Interviewer: How does a nanobody grip an exposed strand, where backbone groups need hydrogen bonds and both positive and negative side chains border a small hydrophobic patch? That is the problem on the molybdopterin synthase sulfur carrier subunit from Planctomycetota.

The target: MQDNAMQIDPTPLARGNATLRISLFAGMADLAGCRAVEIEWAGGSVALLRSSLAAALPAIEPLLGRSAVAVGGVYATNEATVPCDAEVAIIPPVSGG

The starting nanobody: QVQLQESGGGLVQAGGSLRLSCAVSGSISSINIMGWYRQAPGKQREFVASITSGGTAYYRDSVKGRFTISRDNAKNTVYLQMNSLKPEDTAVYYCNAIARGVDDPNVLKEYWGQGTQVTVSS

Predicted starting complex, target first:
Amino acid sequence: MQDNAMQIDPTPLARGNATLRISLFAGMADLAGCRAVEIEWAGGSVALLRSSLAAALPAIEPLLGRSAVAVGGVYATNEATVPCDAEVAIIPPVSGG
Amino acid sequence: QVQLQESGGGLVQAGGSLRLSCAVSGSISSINIMGWYRQAPGKQREFVASITSGGTAYYRDSVKGRFTISRDNAKNTVYLQMNSLKPEDTAVYYCNAIARGVDDPNVLKEYWGQGTQVTVSS
Repeated sequence: MQDNAMQIDPTPLARGNATLRISLFAGMADLAGCRAVEIEWAGGSVALLRSSLAAALPAIEPLLGRSAVAVGGVYATNEATVPCDAEVAIIPPVSGG
Repeated sequence: QVQLQESGGGLVQAGGSLRLSCAVSGSISSINIMGWYRQAPGKQREFVASITSGGTAYYRDSVKGRFTISRDNAKNTVYLQMNSLKPEDTAVYYCNAIARGVDDPNVLKEYWGQGTQVTVSS
């Protein structure tokens, strides 16, 4: 028997870090109800960023796994590093919906 | 300007209960999600619980069944009822909110409180 309907365990955030602005495009922006979200970010992997975003905006979680992450204008793997001063965009699949 | 103010922390014996509150005030138009994180000395801040404006709650596994999060949307206030407290729950508890400011309705921002100490003695 499942203990809880949904579990989110975002990575702990460091104190006094920069604010990272994350741009949300197309259907991601529609689902989030905003075109950008700003979170405290000490640096880390794209995988960590996805977990942090899912905690901050649970509504986008179902689409987030199918969306690309661009860091500095370049698509990045989950293992890539997102510096605290990065340009970050979340780009959902282009069709279907 | 947005402020998050925690209250309700303190010293309690193991097995006891505490209820934390956090009120959000300032230049905001809506609050998407409210929650709690905690940080023990020498450890990284960790997620505890969160709740959406629609009432859907999420919990860290280690607190499920002991902690209950709730919110009062009219008061922009979130609560954390902590039961069956253990020494391992000792930490500074930080209120967290993801909210839309009045300046730019297209941007959601993360806000943090100053923290309230919870100490659970054995």

Designer: The binder's CDR3 loop pairs backbone to backbone with target Arg35, Ala36 and Glu38, while CDR1 and CDR2 rest against target Pro58. Numbering is sequential along each chain, not by antibody convention. All structures and binding effects here are computed, not measured.

Interviewer: What does N106S do in CDR3? Asn106 makes backbone bonds with target Arg35 and Ala36.

Designer: Predicted affinity is essentially unchanged, so the starting design remains our template, the best so far. In a shifted pose, serine trades the Ala36 bond for another to Arg35, and binder Asp104 gains a salt bridge to that arginine. These changes may cancel.

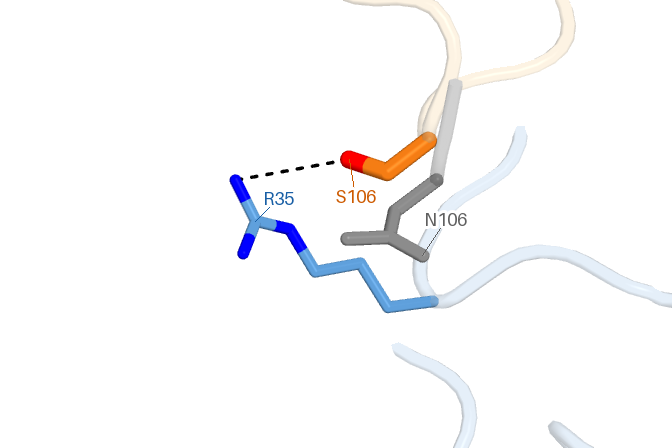
N106S beside target Arg35, with the old side chain gray, the new one orange and target residues blue. These views use one predicted model apiece and draw its polar contacts as dashes; the discussion ignores those that don't recur across predictions.

Interviewer: And E110D? CDR3's Glu110 bonds to the backbone of target Glu38 and Glu40 and leans on Ile39.

Designer: Computed binding goes down sharply. Aspartate keeps those contacts, but the pose moves and binder Trp112 leaves target Leu13. The shorter side chain may place its charge badly, though the contacts hardly explain so large a drop.

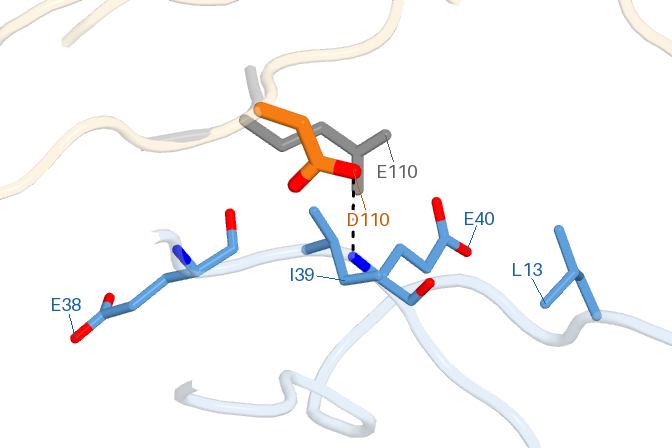
E110D with target Leu13, Glu38, Ile39 and Glu40.

Interviewer: Binder Val107 lies against target Ala36 and Glu38. What about V107Y?

Designer: It underperforms badly in silico. No reliable pose emerges, perhaps because the ring is too bulky beside the paired strands.

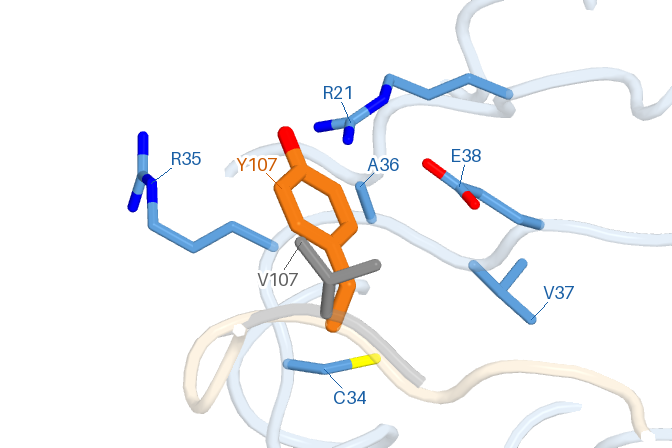
V107Y overlaid on the template pose, near target Arg21, Ala36 and Glu38.

Interviewer: Suppose N32W accompanies N106E. CDR1's Asn32 grazes target Ala32 and Leu57, while Asn106 pairs with the target strand.

Designer: Predicted affinity is far lower, and the binder's placement is uncertain. Either the bulk in CDR1 or the new charge in CDR3 could be responsible.

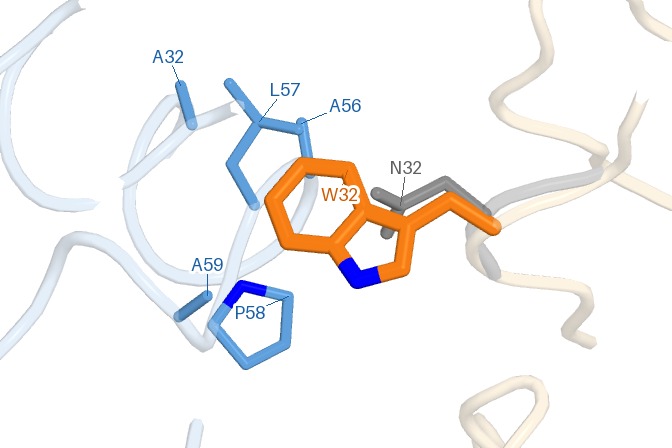
N32W overlaid on the template pose, near target Ala32, Leu57 and Pro58.

Interviewer: And N32D alone, at that same glancing contact?

Designer: The modelled interface deteriorates severely, with no dependable pose. Aspartate is about the size of asparagine, so the likely cost is putting a charge beside a hydrophobic patch.

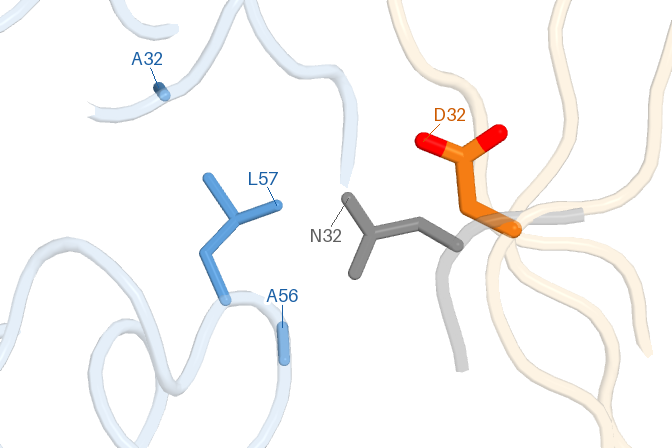
N32D with target Ala32, Ala56 and Leu57.

Interviewer: What about E110Q, replacing the glutamate that runs along target Glu38, Ile39 and Glu40?

Designer: This variant outperforms the template in silico and replaces it. Glutamine keeps those contacts, the pose shifts, and binder Arg45 forms a salt bridge with target Glu40. Removing a negative charge near two target glutamates probably eases repulsion. Binder Trp112 again leaves target Leu13, so that loss alone is unlikely to explain E110D.

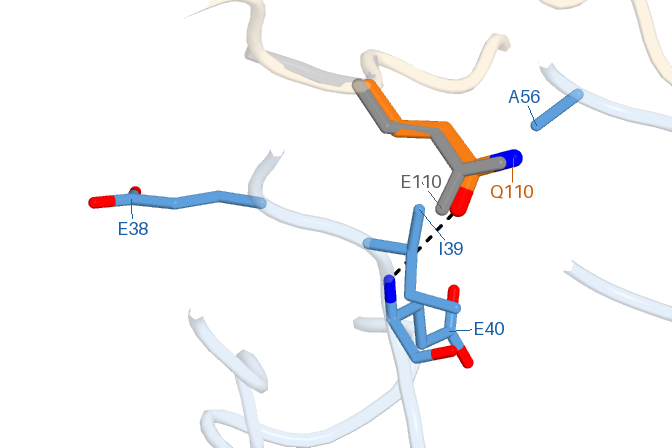
E110Q with the old binder overlaid on the new pose, beside target Glu38, Ile39 and Glu40.

Interviewer: How do N106V and V107I fare together? Asn106 meets target Arg35 and Ala36, and Val107 meets Ala36 and Glu38.

Designer: Computed binding falls steeply. Backbone pairing survives in a shifted pose and isoleucine keeps the same neighbors, but Val106 does not nestle against target Arg35. That loss or the extra bulk at 107 might be the cause.

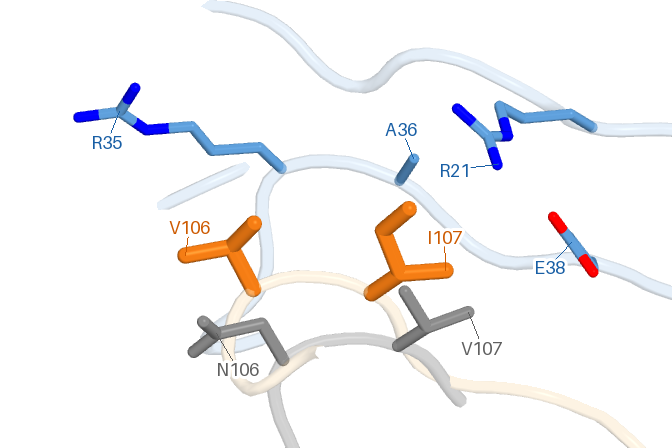
N106V and V107I with target Arg21, Arg35, Ala36 and Glu38.

Interviewer: Take I28V, N106S and L108M. CDR1's Ile28 has no lasting contact, Asn106 lies along target Arg35, and Leu108 touches target Cys34 while pairing with Ala36 and Glu38.

Designer: The modelled interface improves, and all three mutations join Gln110 in the template. The contacts stay the same, so they don't explain the gain. Flexible methionine may fit better against target Cys34, but its effect isn't isolated.

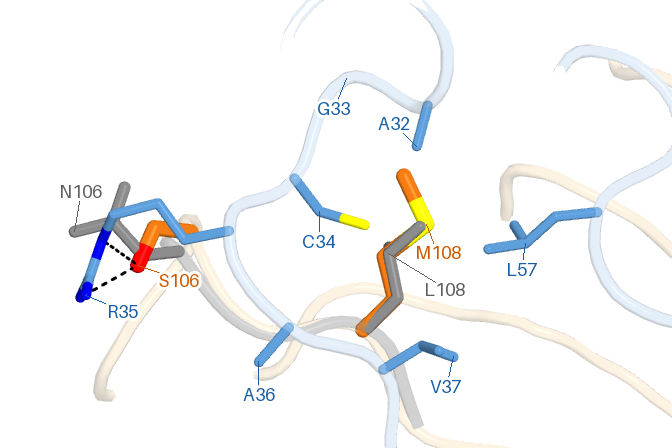
L108M and N106S with target Cys34, Arg35, Ala36 and Val37.

Interviewer: What of G101L with K109R in CDR3? Gly101 has no steady partner, and Lys109 rests on target Glu38.

Designer: Predicted affinity is higher, and both are carried forward. Arg109 adds a salt bridge to target Glu38, Leu101 brushes target Arg21 and Glu38, and binder Ile33 gains contact with target Leu57. The charge pair is a plausible reason, although either mutation could contribute.

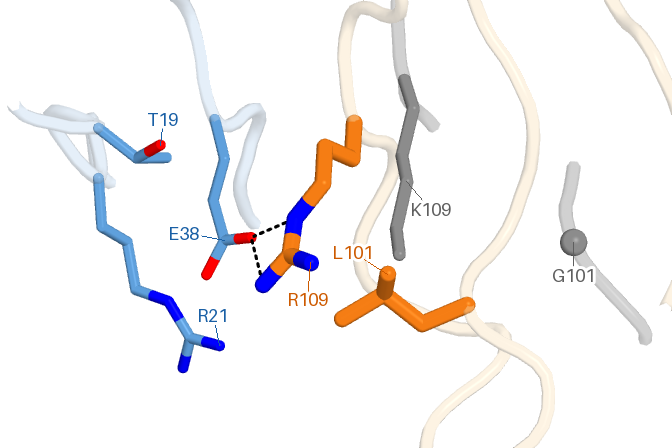
K109R and G101L with target Thr19, Arg21 and Glu38.

Interviewer: In this template, CDR3's Asp104 forms a salt bridge with target Arg35. What happens with D104S?

Designer: Computed binding goes down. Ser104 finds no stable partner, and a backbone bond gained between binder Ser106 and target Ala36 apparently cannot replace the charge pair.

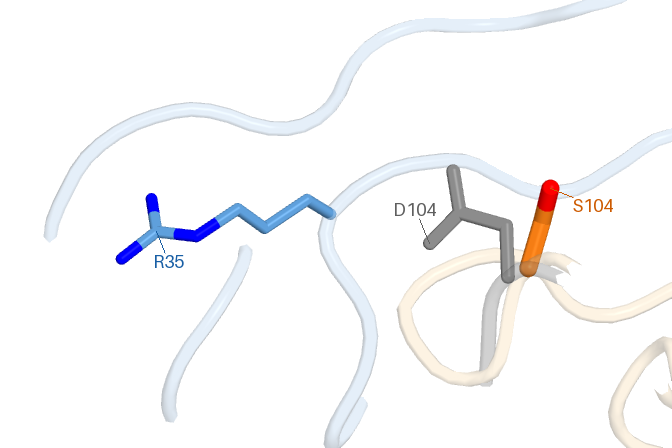
D104S beside target Arg35.

Interviewer: Consider R100H, R109Y and Q110N. Arg100 bonds to the backbone of target Gly33, Arg109 pairs with target Glu38, and Gln110 follows that strand to Glu40.

Designer: The variant underperforms by a wide margin in silico and has no trustworthy pose. Shortening two side chains and removing a salt bridge may loosen several anchors at once.

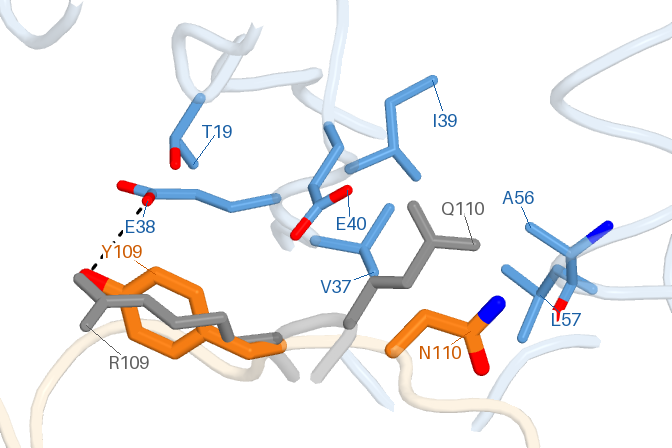
Q110N and R109Y with target Thr19, Glu38, Ile39 and Glu40.

Interviewer: And R100M with L101I? Arg100 holds target Gly33, while Leu101 only skims target Arg21 and Glu38.

Designer: Predicted affinity is lower. Neither new residue keeps a steady contact, the pose shifts, and binder Ile33 leaves target Leu57, although Ser106 gains a backbone bond to target Ala36. Methionine's side chain cannot donate arginine's hydrogen bond, which may be part of the cost.

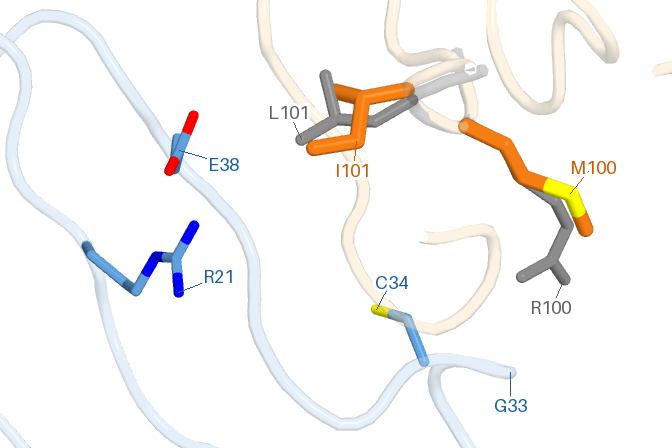
R100M and L101I with target Arg21, Gly33, Cys34 and Glu38.

Interviewer: What about N32W, S50W and R100S? Binder Asn32 now has no steady contact, CDR2's Ser50 just reaches target Pro58, and Arg100 bonds to target Gly33.

Designer: The modelled interface deteriorates greatly, leaving the pose unresolved. Two tryptophans could crowd the target's helical surface, and serine probably lacks the reach for Gly33.

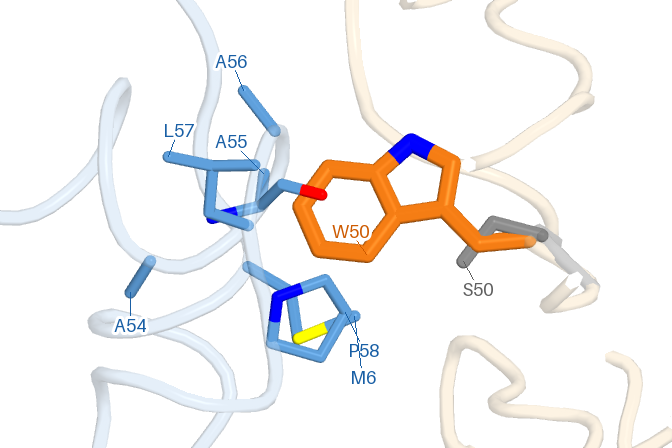
S50W overlaid on the template pose, near target Ala55, Ala56 and Pro58.

Interviewer: How about S106K with V107W? Ser106 hydrogen-bonds to target Arg35, and Val107 sits among target Arg21, Ala36 and Glu38.

Designer: Computed binding drops a long way. The pose moves, Lys106 merely grazes target Ala36, and Trp107 exchanges target Glu38 for Val37. Binder Arg45 gains a salt bridge to target Glu40, but binder Asp104 loses its own, and binder Ile33 and Trp112 lose packing. Lysine may repel target Arg35 while tryptophan displaces the loop.

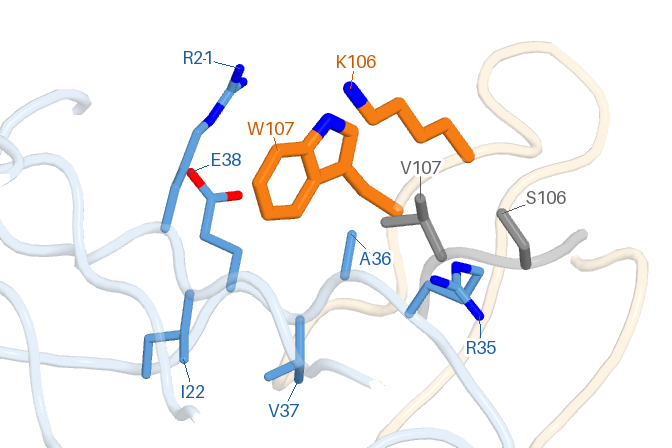
V107W and S106K with target Arg21, Arg35, Ala36, Val37 and Glu38.

Interviewer: And Y58V, S106F and M108V? CDR2's Tyr58 covers target Pro58, Ser106 engages target Arg35, and Met108 touches target Cys34.

Designer: Predicted affinity is much lower. Val58 loses contact, Phe106 keeps its backbone bond to target Arg35 but lacks serine's additional one, and binder Ile33 leaves target Leu57. Val108 adds contact with target Val37, seemingly too little to offset those losses.

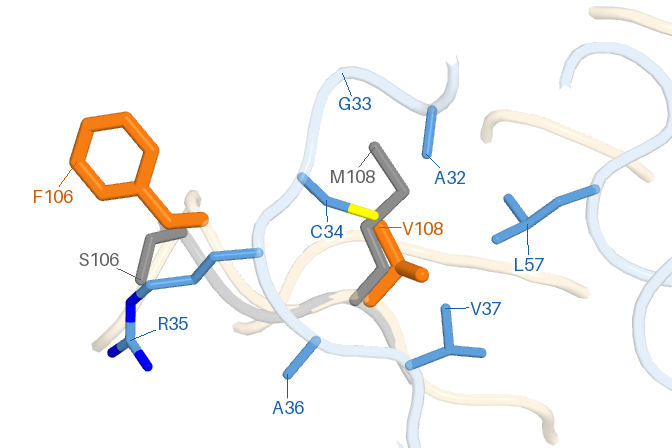
M108V and S106F with target Cys34, Arg35, Val37 and Leu57.

Interviewer: What does V107N do with M108L? Val107 contacts target Arg21, Ala36 and Glu38, and Met108 lies against target Cys34.

Designer: It underperforms heavily in silico, with no well-defined pose. Earlier templates accommodate Leu108, so suspicion falls on polar asparagine, which favors strands less than valine does. The pair cannot prove that.

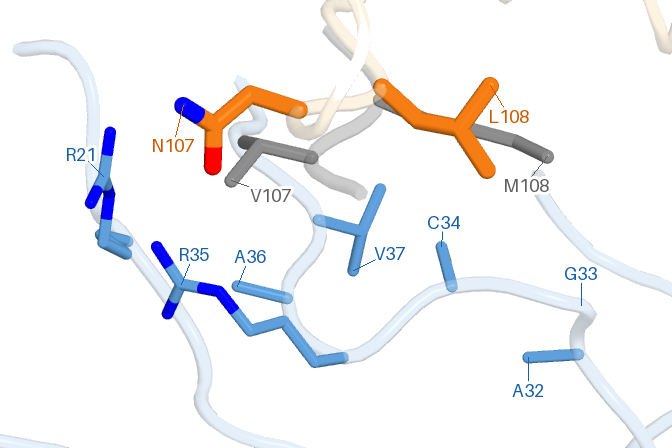
M108L and V107N overlaid on the template pose, near target Arg21, Cys34 and Ala36.

Interviewer: Which design comes out best overall?

Designer: The one carrying I28V, G101L, N106S, L108M, K109R and E110Q. Its predicted affinity is far higher than the starting design's, and its interface is modelled with confidence.

Its sequence: QVQLQESGGGLVQAGGSLRLSCAVSGSVSSINIMGWYRQAPGKQREFVASITSGGTAYYRDSVKGRFTISRDNAKNTVYLQMNSLKPEDTAVYYCNAIARLVDDPSVMRQYWGQGTQVTVSS

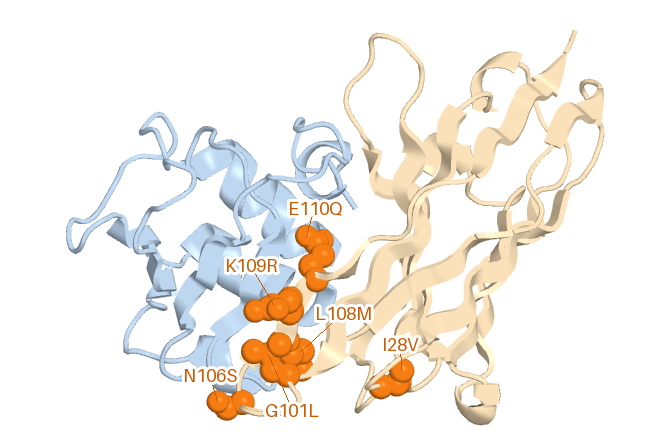
The whole final complex, with the target pale blue, the binder pale orange and side chains that differ from the start as orange spheres.

Interviewer: So what does this target want from a binder?

Designer: The predictions favor a CDR3 that pairs with the target strand through the backbone at binder positions 106, 108 and 110. Along it, they prefer a small polar residue at 106, compact valine at 107, methionine or leucine at 108, and neutral glutamine over an acid at 110.

They also favor complementary partners around that strand: binder Asp104 for target Arg35, binder Arg109 for target Glu38, and binder Arg100 for the backbone of target Gly33. Binder Ile33 and Tyr58 supply hydrophobic cover for target Leu57 and Pro58.

Single mutations argue against aspartate at binder positions 32 or 110, tyrosine at 107, and removing the charge at 104. Large residues at 32, 50 or 106 and replacements for Arg100 also look unfavorable, though that evidence comes only from combined mutations.